The binder covers a surface made largely of β-strands, where exposed phenylalanines and leucines lie among arginines and lysines. This surface belongs to the RNA 2',3'-cyclic phosphodiesterase of Deinococcus, and a 74-residue minibinder meets it with its first helix, its third helix and a short C-terminal tail. Every structure and effect described here is computed, not measured.

Target sequence: MRLFYAIMVPQEIQEQLAPIQKHLRGNWRPVKPDQMHITLAFMPQYPEGKSKPLLELGDRISKARDSFDIRLRGTGYFPNEGSPRVWFVKTEAPELQEISEALTSQIDYPFEDKAFKAHITLARKKGPAPRVPPQVFDLSWKASSFVLVQSNLKLSGPTYKILKTFKFRDFGQ

Starting binder: MRKFDFEDQRDVDEVLALFYNLKRRNPGLSFEEAKDIISDYLLRRGRILRSQYEEHARIILALIKLAYDYNFDF

Co-folded model of the target and the binder:
């Protein structure tokens, strides 16, 4: 199974990010606004029929943590500015790395040995394309949950199925 | 022995898993080389027919290119 944990971008923020995707030129492939997310952990090859521990882990992590603010300021490129292959929004919240590390340290899965860089992908380069002009924005929301998602990759692109939503604590819980 | 079906998500996921593991072990491996390795593997296991080899290889190439794009930025 292709599985990932993520914080989904709320509709209000999707509606504010979608207009900046109109600056894409050339062979940039935009991410659909309703597919925008912050990946916390990715398991492209998770064993079939063994997802129950992932559901239990998500519940334990969410019940131990409060809702938190995520701030969006600025864009970047992966792998770097000189090789712009992915265009993304920078995400500012220390909790994102903390949750990612809590997930990846407790799952029996051979995660890639690379630094976690929280981000929202806006577009992927399919062929020759110019850089996107500088974008200025300052957006925020309160992250109240994260999800476990199954990705089914087809020639037409991914489809996402939310397997479970894990709610963070709120006041009075 | 079940024939490869690109409409069956389990078979697509097998190809994506083979590509993921090949690329991790061989970061410099080209898409054409990975396509040939995966296609030959499926042929040897009787999962594809030799008469359908080129058609299936073309589909495998499209799938692994797509997977690379989506795996890169996770």
């Amino acid at each position: 199974m292709r599985l990932f944990y993520a914080i989904m971008v709320p509709q209000e923020i999707q509606e504010q990010l979608a207009p900046i995707q109109k600056h894409l030129r050339g062979n940039w492939r935009p991410v659909k606004p309703d597919q925008m997310h912050i990946t916390l952990a990715f398991m492209p090859q998770y064993p079939e029929g063994k997802s129950k521990p992932l559901l239990e882990l998500g519940d334990r992590i969410s019940k131990a943590r409060d809702s938190f603010d995520i701030r969006l300021r600025g864009t970047g490129y992966f792998p770097n500015e000189g090789s712009p292959r992915v265009w993304f929004v920078k995400t500012e919240a220390p909790e994102l790395q903390e949750i990612s590390e809590a997930l990846t340290s407790q799952i029996d899965y051979p995660f890639e040995d690379k630094a976690f860089k929280a981000h929202i992908t806006l577009a992927r380069k399919k062929g020759p394309a110019p850089r996107v002009p500088p974008q200025v924005f300052d957006l925020s929301w309160k992250a109240s949950s994260f999800v476990l998602v199954q990705s089914n990759l087809k020639l037409s692109g991914p489809t996402y199925k939310i397997l479970k939503t894990f709610k963070f604590r709120d006041f009075g819980q | 022995m079940r024939k490869f079906d690109f409409e069956d998500q389990r078979d697509v996921d097998e190809v994506l898993a083979l590509f993921y593991n090949l690329k991790r072990r061989n970061p410099g491996l080209s898409f054409e080389e990975a396509k040939d390795i995966i296609s030959d593997y499926l042929l040897r296991r009787g999962r594809i027919l030799r008469s359908q080899y080129e058609e299936h290889a073309r589909i495998i190439l499209a799938l692994i290119k797509l997977a690379y794009d989506y795996n890169f930025d996770f």

Each mutant is made from the running best, initially the starting binder, and compared with it. Mutations carry forward only where stated.

Binder D69, in the third helix, forms a salt bridge with target R85. What does D69N do? Predicted affinity stays about the same. Asparagine hydrogen bonds to R85 instead, so a neutral polar partner seems sufficient.

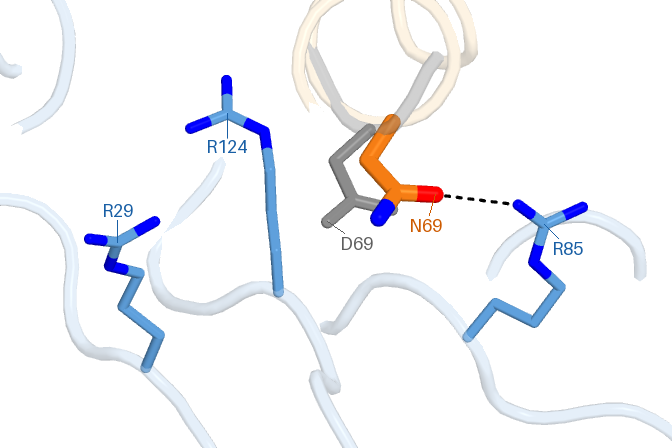
D69N near target R29, R85 and R124, with the old side chain gray, the new one orange and target residues blue. These views use one predicted model apiece and draw its polar contacts as dashes; the text follows the consensus of the predictions, so the two can differ.

In the first helix, binder L16 rests against target L153. How does L16A fare? Predicted affinity decreases. Alanine hardly reaches target L153 or R2, and several contacts elsewhere rearrange. Leucine's length is probably needed to fill this space.

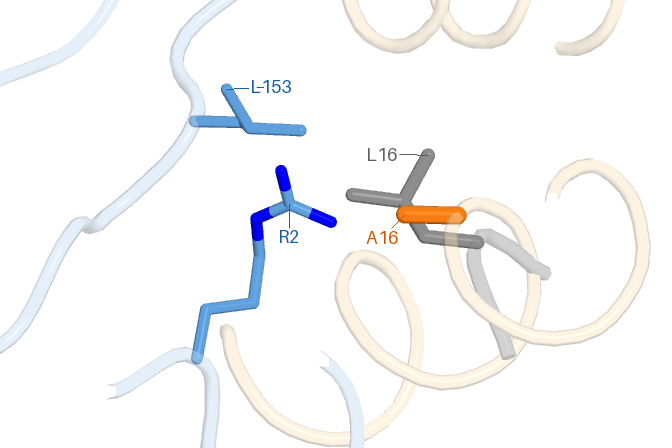
L16A beside target R2 and L153.

Third-helix L63 touches target L155, while the tail's D73 lies against target F78 and V86, hydrogen bonds to H119 and T121, and pairs with R124. What follows from L63K/D73E? A large decrease in predicted affinity. The mutant cannot be placed reliably, so its contacts are unknown. A charge beside leucine or an overlong acid in a snug site could each be responsible.

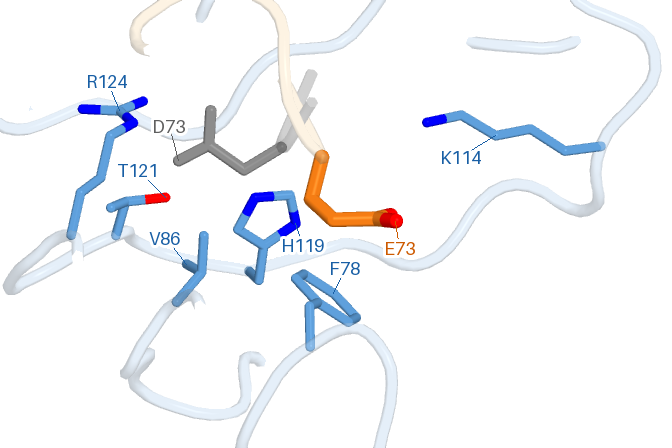
D73E with target F78, V86, H119, T121 and R124.

Binder A67 grazes target L153, binder Y70 meets target R29, R124, L153 and P158, and binder F72 covers target F78, P79, R85 and V86. What about A67M/Y70E/F72I? Predicted affinity holds roughly steady. Methionine reaches L153 and glutamate forms a salt bridge with R124, while isoleucine retains only R85. Gains and losses may cancel.

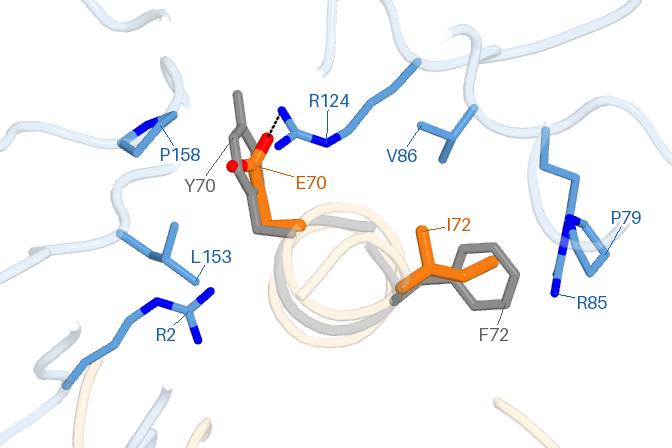
Y70E and F72I among target R85, V86, R124, L153 and P158.

The binder's terminal F74 sits against target F4, T39 and F42, a separate patch from the one under binder F72. How does F72P/F74Y compare? It decreases predicted affinity. The pose shifts and the positions trade places, with proline on the F4 patch and tyrosine on target F78. Binder D71's neighbourhood aside, the shift costs hydrogen bonds from binder N71 to target R2 and from binder D73 to target T121, suggesting that the rearranged tail fits less well.

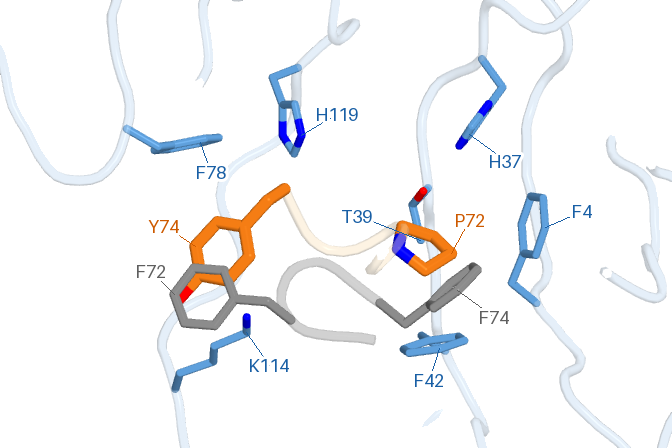
F72P/F74Y near target F4, T39, F42 and F78, with the old binder laid onto the new pose.

What happens when L63W alone replaces the leucine touching target L155? Predicted affinity decreases. Tryptophan spans target L153, K154 and L155, but binder Q9 loses its hydrogen bond to the L153 backbone. The bulky indole may fit awkwardly, though the contacts do not settle the cause.

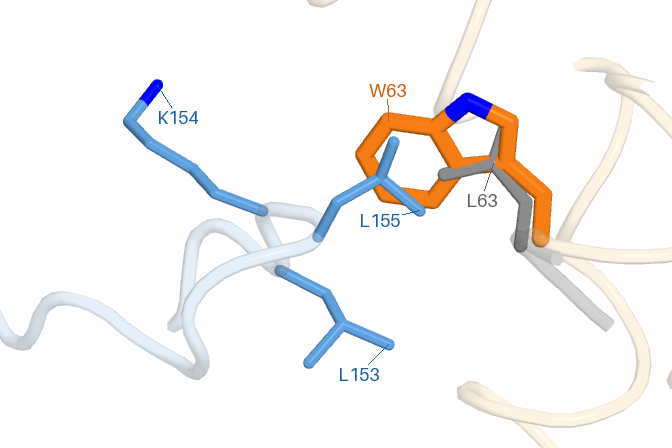
L63W against target L153, K154 and L155.

First-helix R24 hydrogen bonds to the backbone of target P110. What comes of changing it along with that same leucine, in R24K/L63F? Predicted affinity increases, and this mutant becomes the running best. Lysine only brushes P110, while phenylalanine lies across target K154 and L155. The ring's broader coverage is a plausible cause, but neither mutation is tested alone.

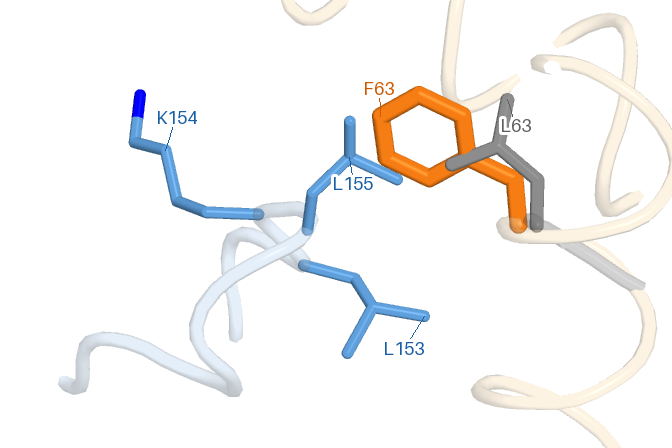
L63F against target L153, K154 and L155.

At the end of the third helix, binder N71 hydrogen bonds to target R2 and touches F42. What is the effect of N71D? An increase in predicted affinity makes it the new running best. Aspartate keeps the F42 contact and turns the hydrogen bond into a salt bridge. Binder D13 also gains contact with R2, and binder F63 with target L153. Adding a complementary charge with almost no change in shape likely explains the gain.

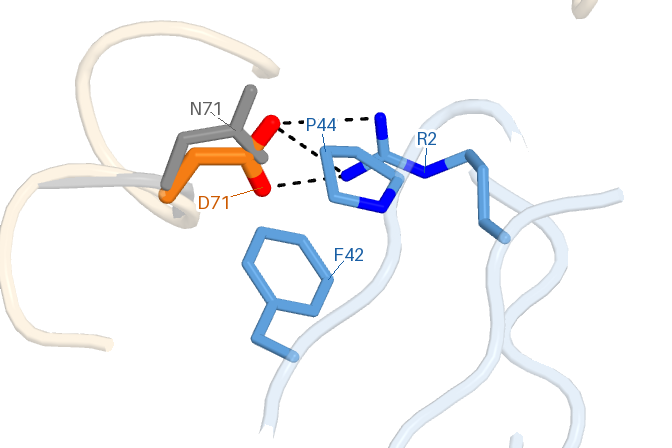
N71D with target R2, F42 and P44.

Binder Y20 leans on target P44 and Q45, and binder L66 on target L155. How does Y20V/L66P turn out? Predicted affinity decreases sharply. Valine reaches only Q45, and proline makes no lasting contact. Proline may also distort the third helix, although its share of the loss cannot be separated from valine's.

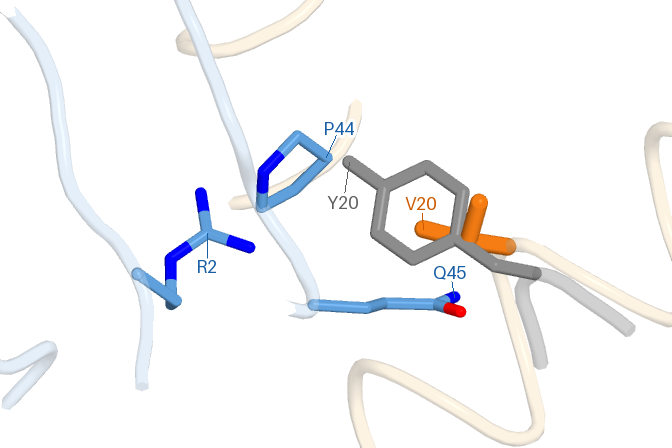
Y20V near target R2, P44 and Q45.

Binder D71 and D73 pair with target R2 and R124, respectively. What does D71Q/D73H bring? The decrease in predicted affinity is large. Glutamine touches target F42 and P44, and histidine settles by target R85 and V86. Both salt bridges vanish, as does the one from binder D69 to R85, probably leaving this basic surface poorly matched.

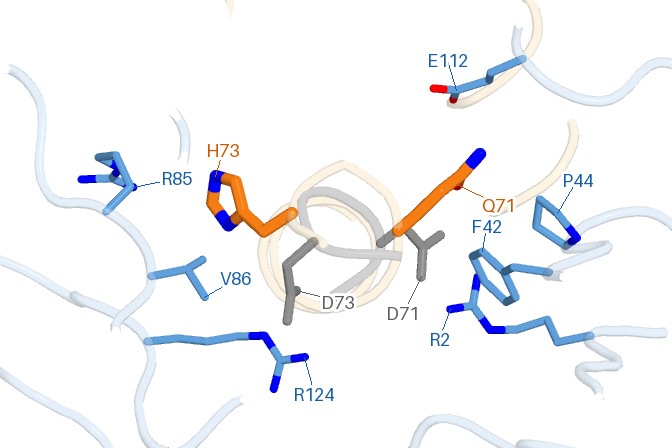
D71Q/D73H among target R2, F42, P44, R85, V86 and R124.

Binder Q9 contacts target N152, binder Y68 lies along target R85, and binder D71 holds target R2. Where does Q9K/Y68R/D71S lead? Predicted affinity decreases greatly. In a shifted pose, lysine scarcely meets the target, arginine sits near the like-charged R85, and serine keeps target F42 without the salt bridge. Making the binder more positive likely works against it here.

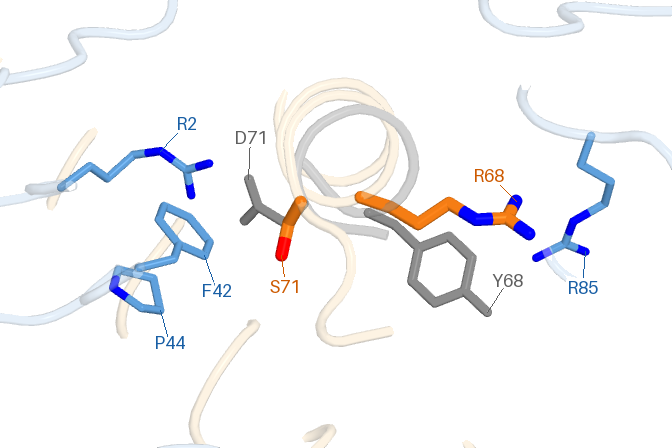
Y68R and D71S with target R2, F42, P44 and R85.

Binder Y70 now touches target R124, G157 and P158, close in sequence to the aspartates that engage target R2 and R124. What about Y70K/D71S/D73N? This mutant shows a steep decrease in predicted affinity. Lysine finds no stable partner, while serine and asparagine merely skim target K114 and R124. Losing a ring and two acids together appears to release this segment, with no single mutation clearly to blame.

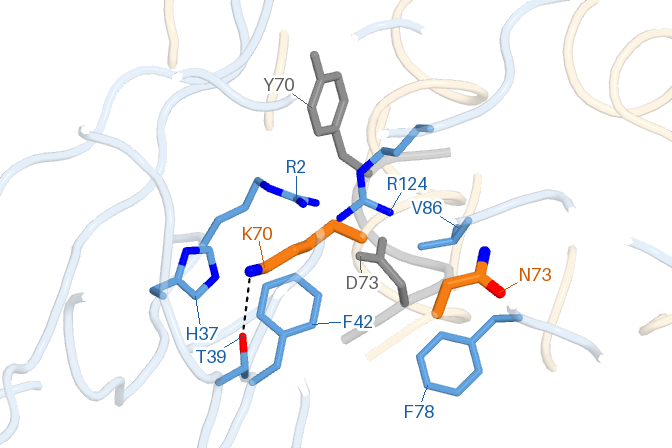
Y70K and D73N near target R2, F42, F78, V86 and R124.

What if F72Y adds a hydroxyl to the ring covering target F78, P79, R85 and V86? Predicted affinity is essentially unchanged. Tyrosine keeps all but P79, suggesting that either ring serves.

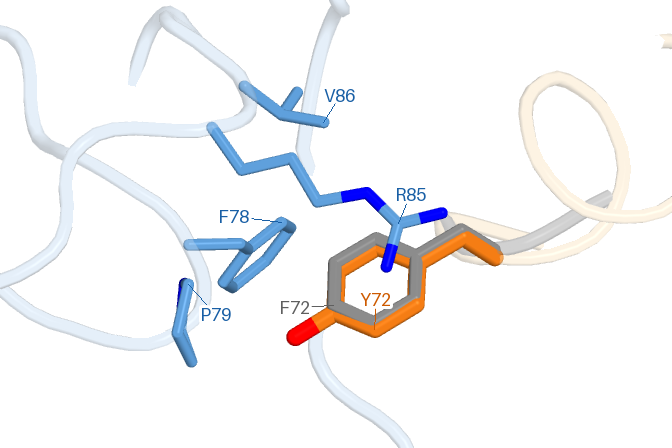
F72Y against target F78, P79, R85 and V86.

Binder A67 sits just within reach of target L153. How does A67I perform? Predicted affinity decreases. Isoleucine contacts both L153 and target R2, while binder D13 loses touch with R2. The added contacts do not explain the result; a β-branched side chain may sit poorly in this helix.

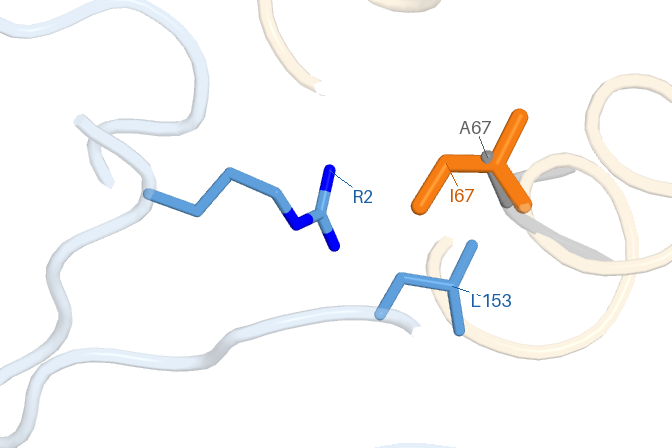
A67I beside target R2 and L153.

What does Y68E do at the tyrosine lying along target R85? It leaves predicted affinity about level. Glutamate forms a salt bridge with R85, apparently an even exchange for the ring's contact.

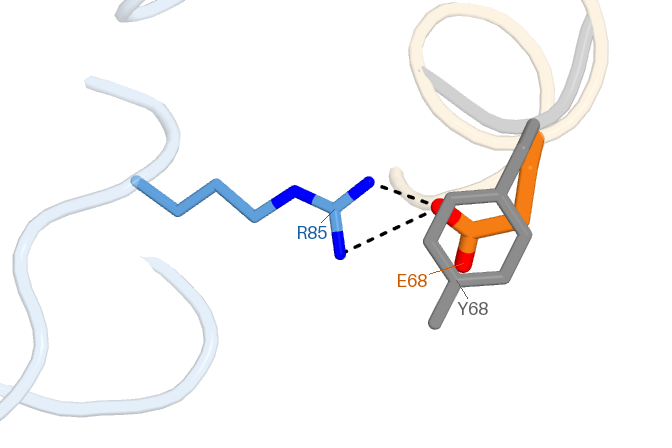
Y68E beside target R85.

Binder F74 occupies the patch formed by target F4, T39 and F42. What results from F74Q? There is little change in predicted affinity. Glutamine hydrogen bonds to target H37 and T39 and still touches F42, so polar bonds seem to compensate for the missing ring.

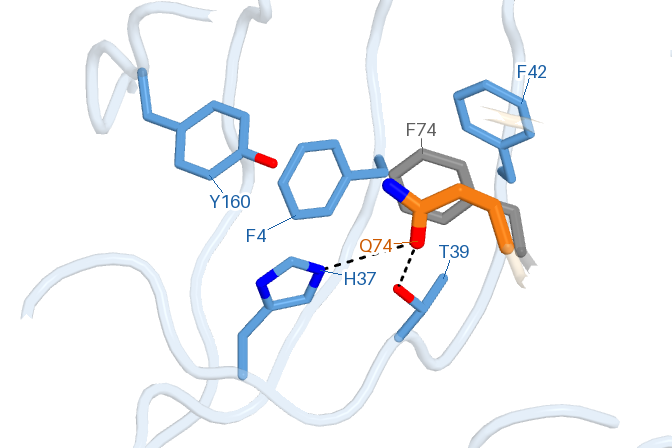
F74Q among target F4, H37, T39, F42 and Y160.

Binder Q9 meets target N152, binder F72 covers the patch around target V86, and binder D73 bonds to target H119, T121 and R124. How does Q9P/F72Y/D73N fare? Predicted affinity increases, and all three mutations carry forward. Proline keeps N152. Asparagine gives up V86, T121 and R124 but hydrogen bonds to target K114, while binder Y70 and Y72 gain backbone hydrogen bonds with R124. This reorganized network may account for the gain. F72Y alone made little difference, which points to the other mutations or to the combination.

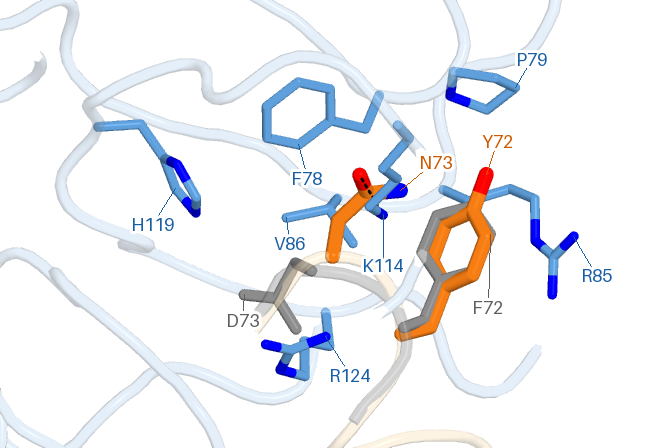
F72Y and D73N with target F78, R85, V86, K114, H119 and R124.

The best design overall is Q9P/R24K/L63F/N71D/F72Y/D73N, with a confidently modelled interface and a large increase in predicted affinity over the start.

Final binder: MRKFDFEDPRDVDEVLALFYNLKKRNPGLSFEEAKDIISDYLLRRGRILRSQYEEHARIILAFIKLAYDYDYNF

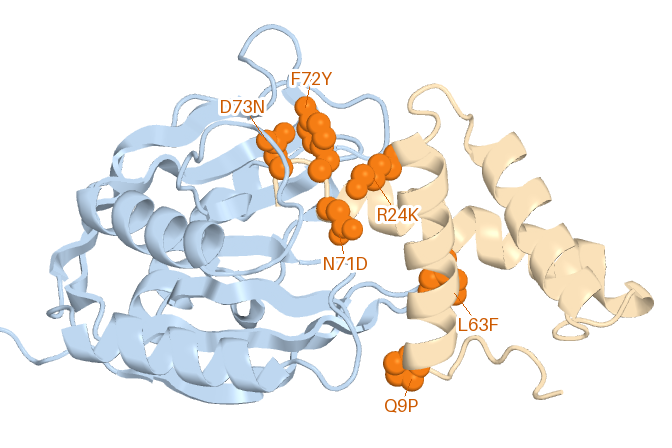
The whole final complex, with the target pale blue, the binder pale orange and side chains that differ from the start as orange spheres.

For this target, the predictions favor a binder that combines hydrophobic cover with well-placed partners for arginines. Around target L153 and L155, they favor leucine at binder position 16 and, on evidence from paired mutations, phenylalanine at 63 and leucine at 66. Aspartate at 71, facing target R2, is the clearest single gain.

Binder positions 70 to 74 carry much of the interface but allow some variety. The best design has rings at 70, 72 and 74, yet glutamine is tolerated at 74, as are glutamate at 70 and isoleucine at 72 alongside A67M. Position 73 appears to suit a short polar side chain, either aspartate or, with Y70 and D71 retained, asparagine. The predictions argue against alanine at 16, tryptophan at 63 and isoleucine at 67. They also disfavor combinations that put proline at 66 or 72, remove the acid at 71, or add positive charge to the third helix.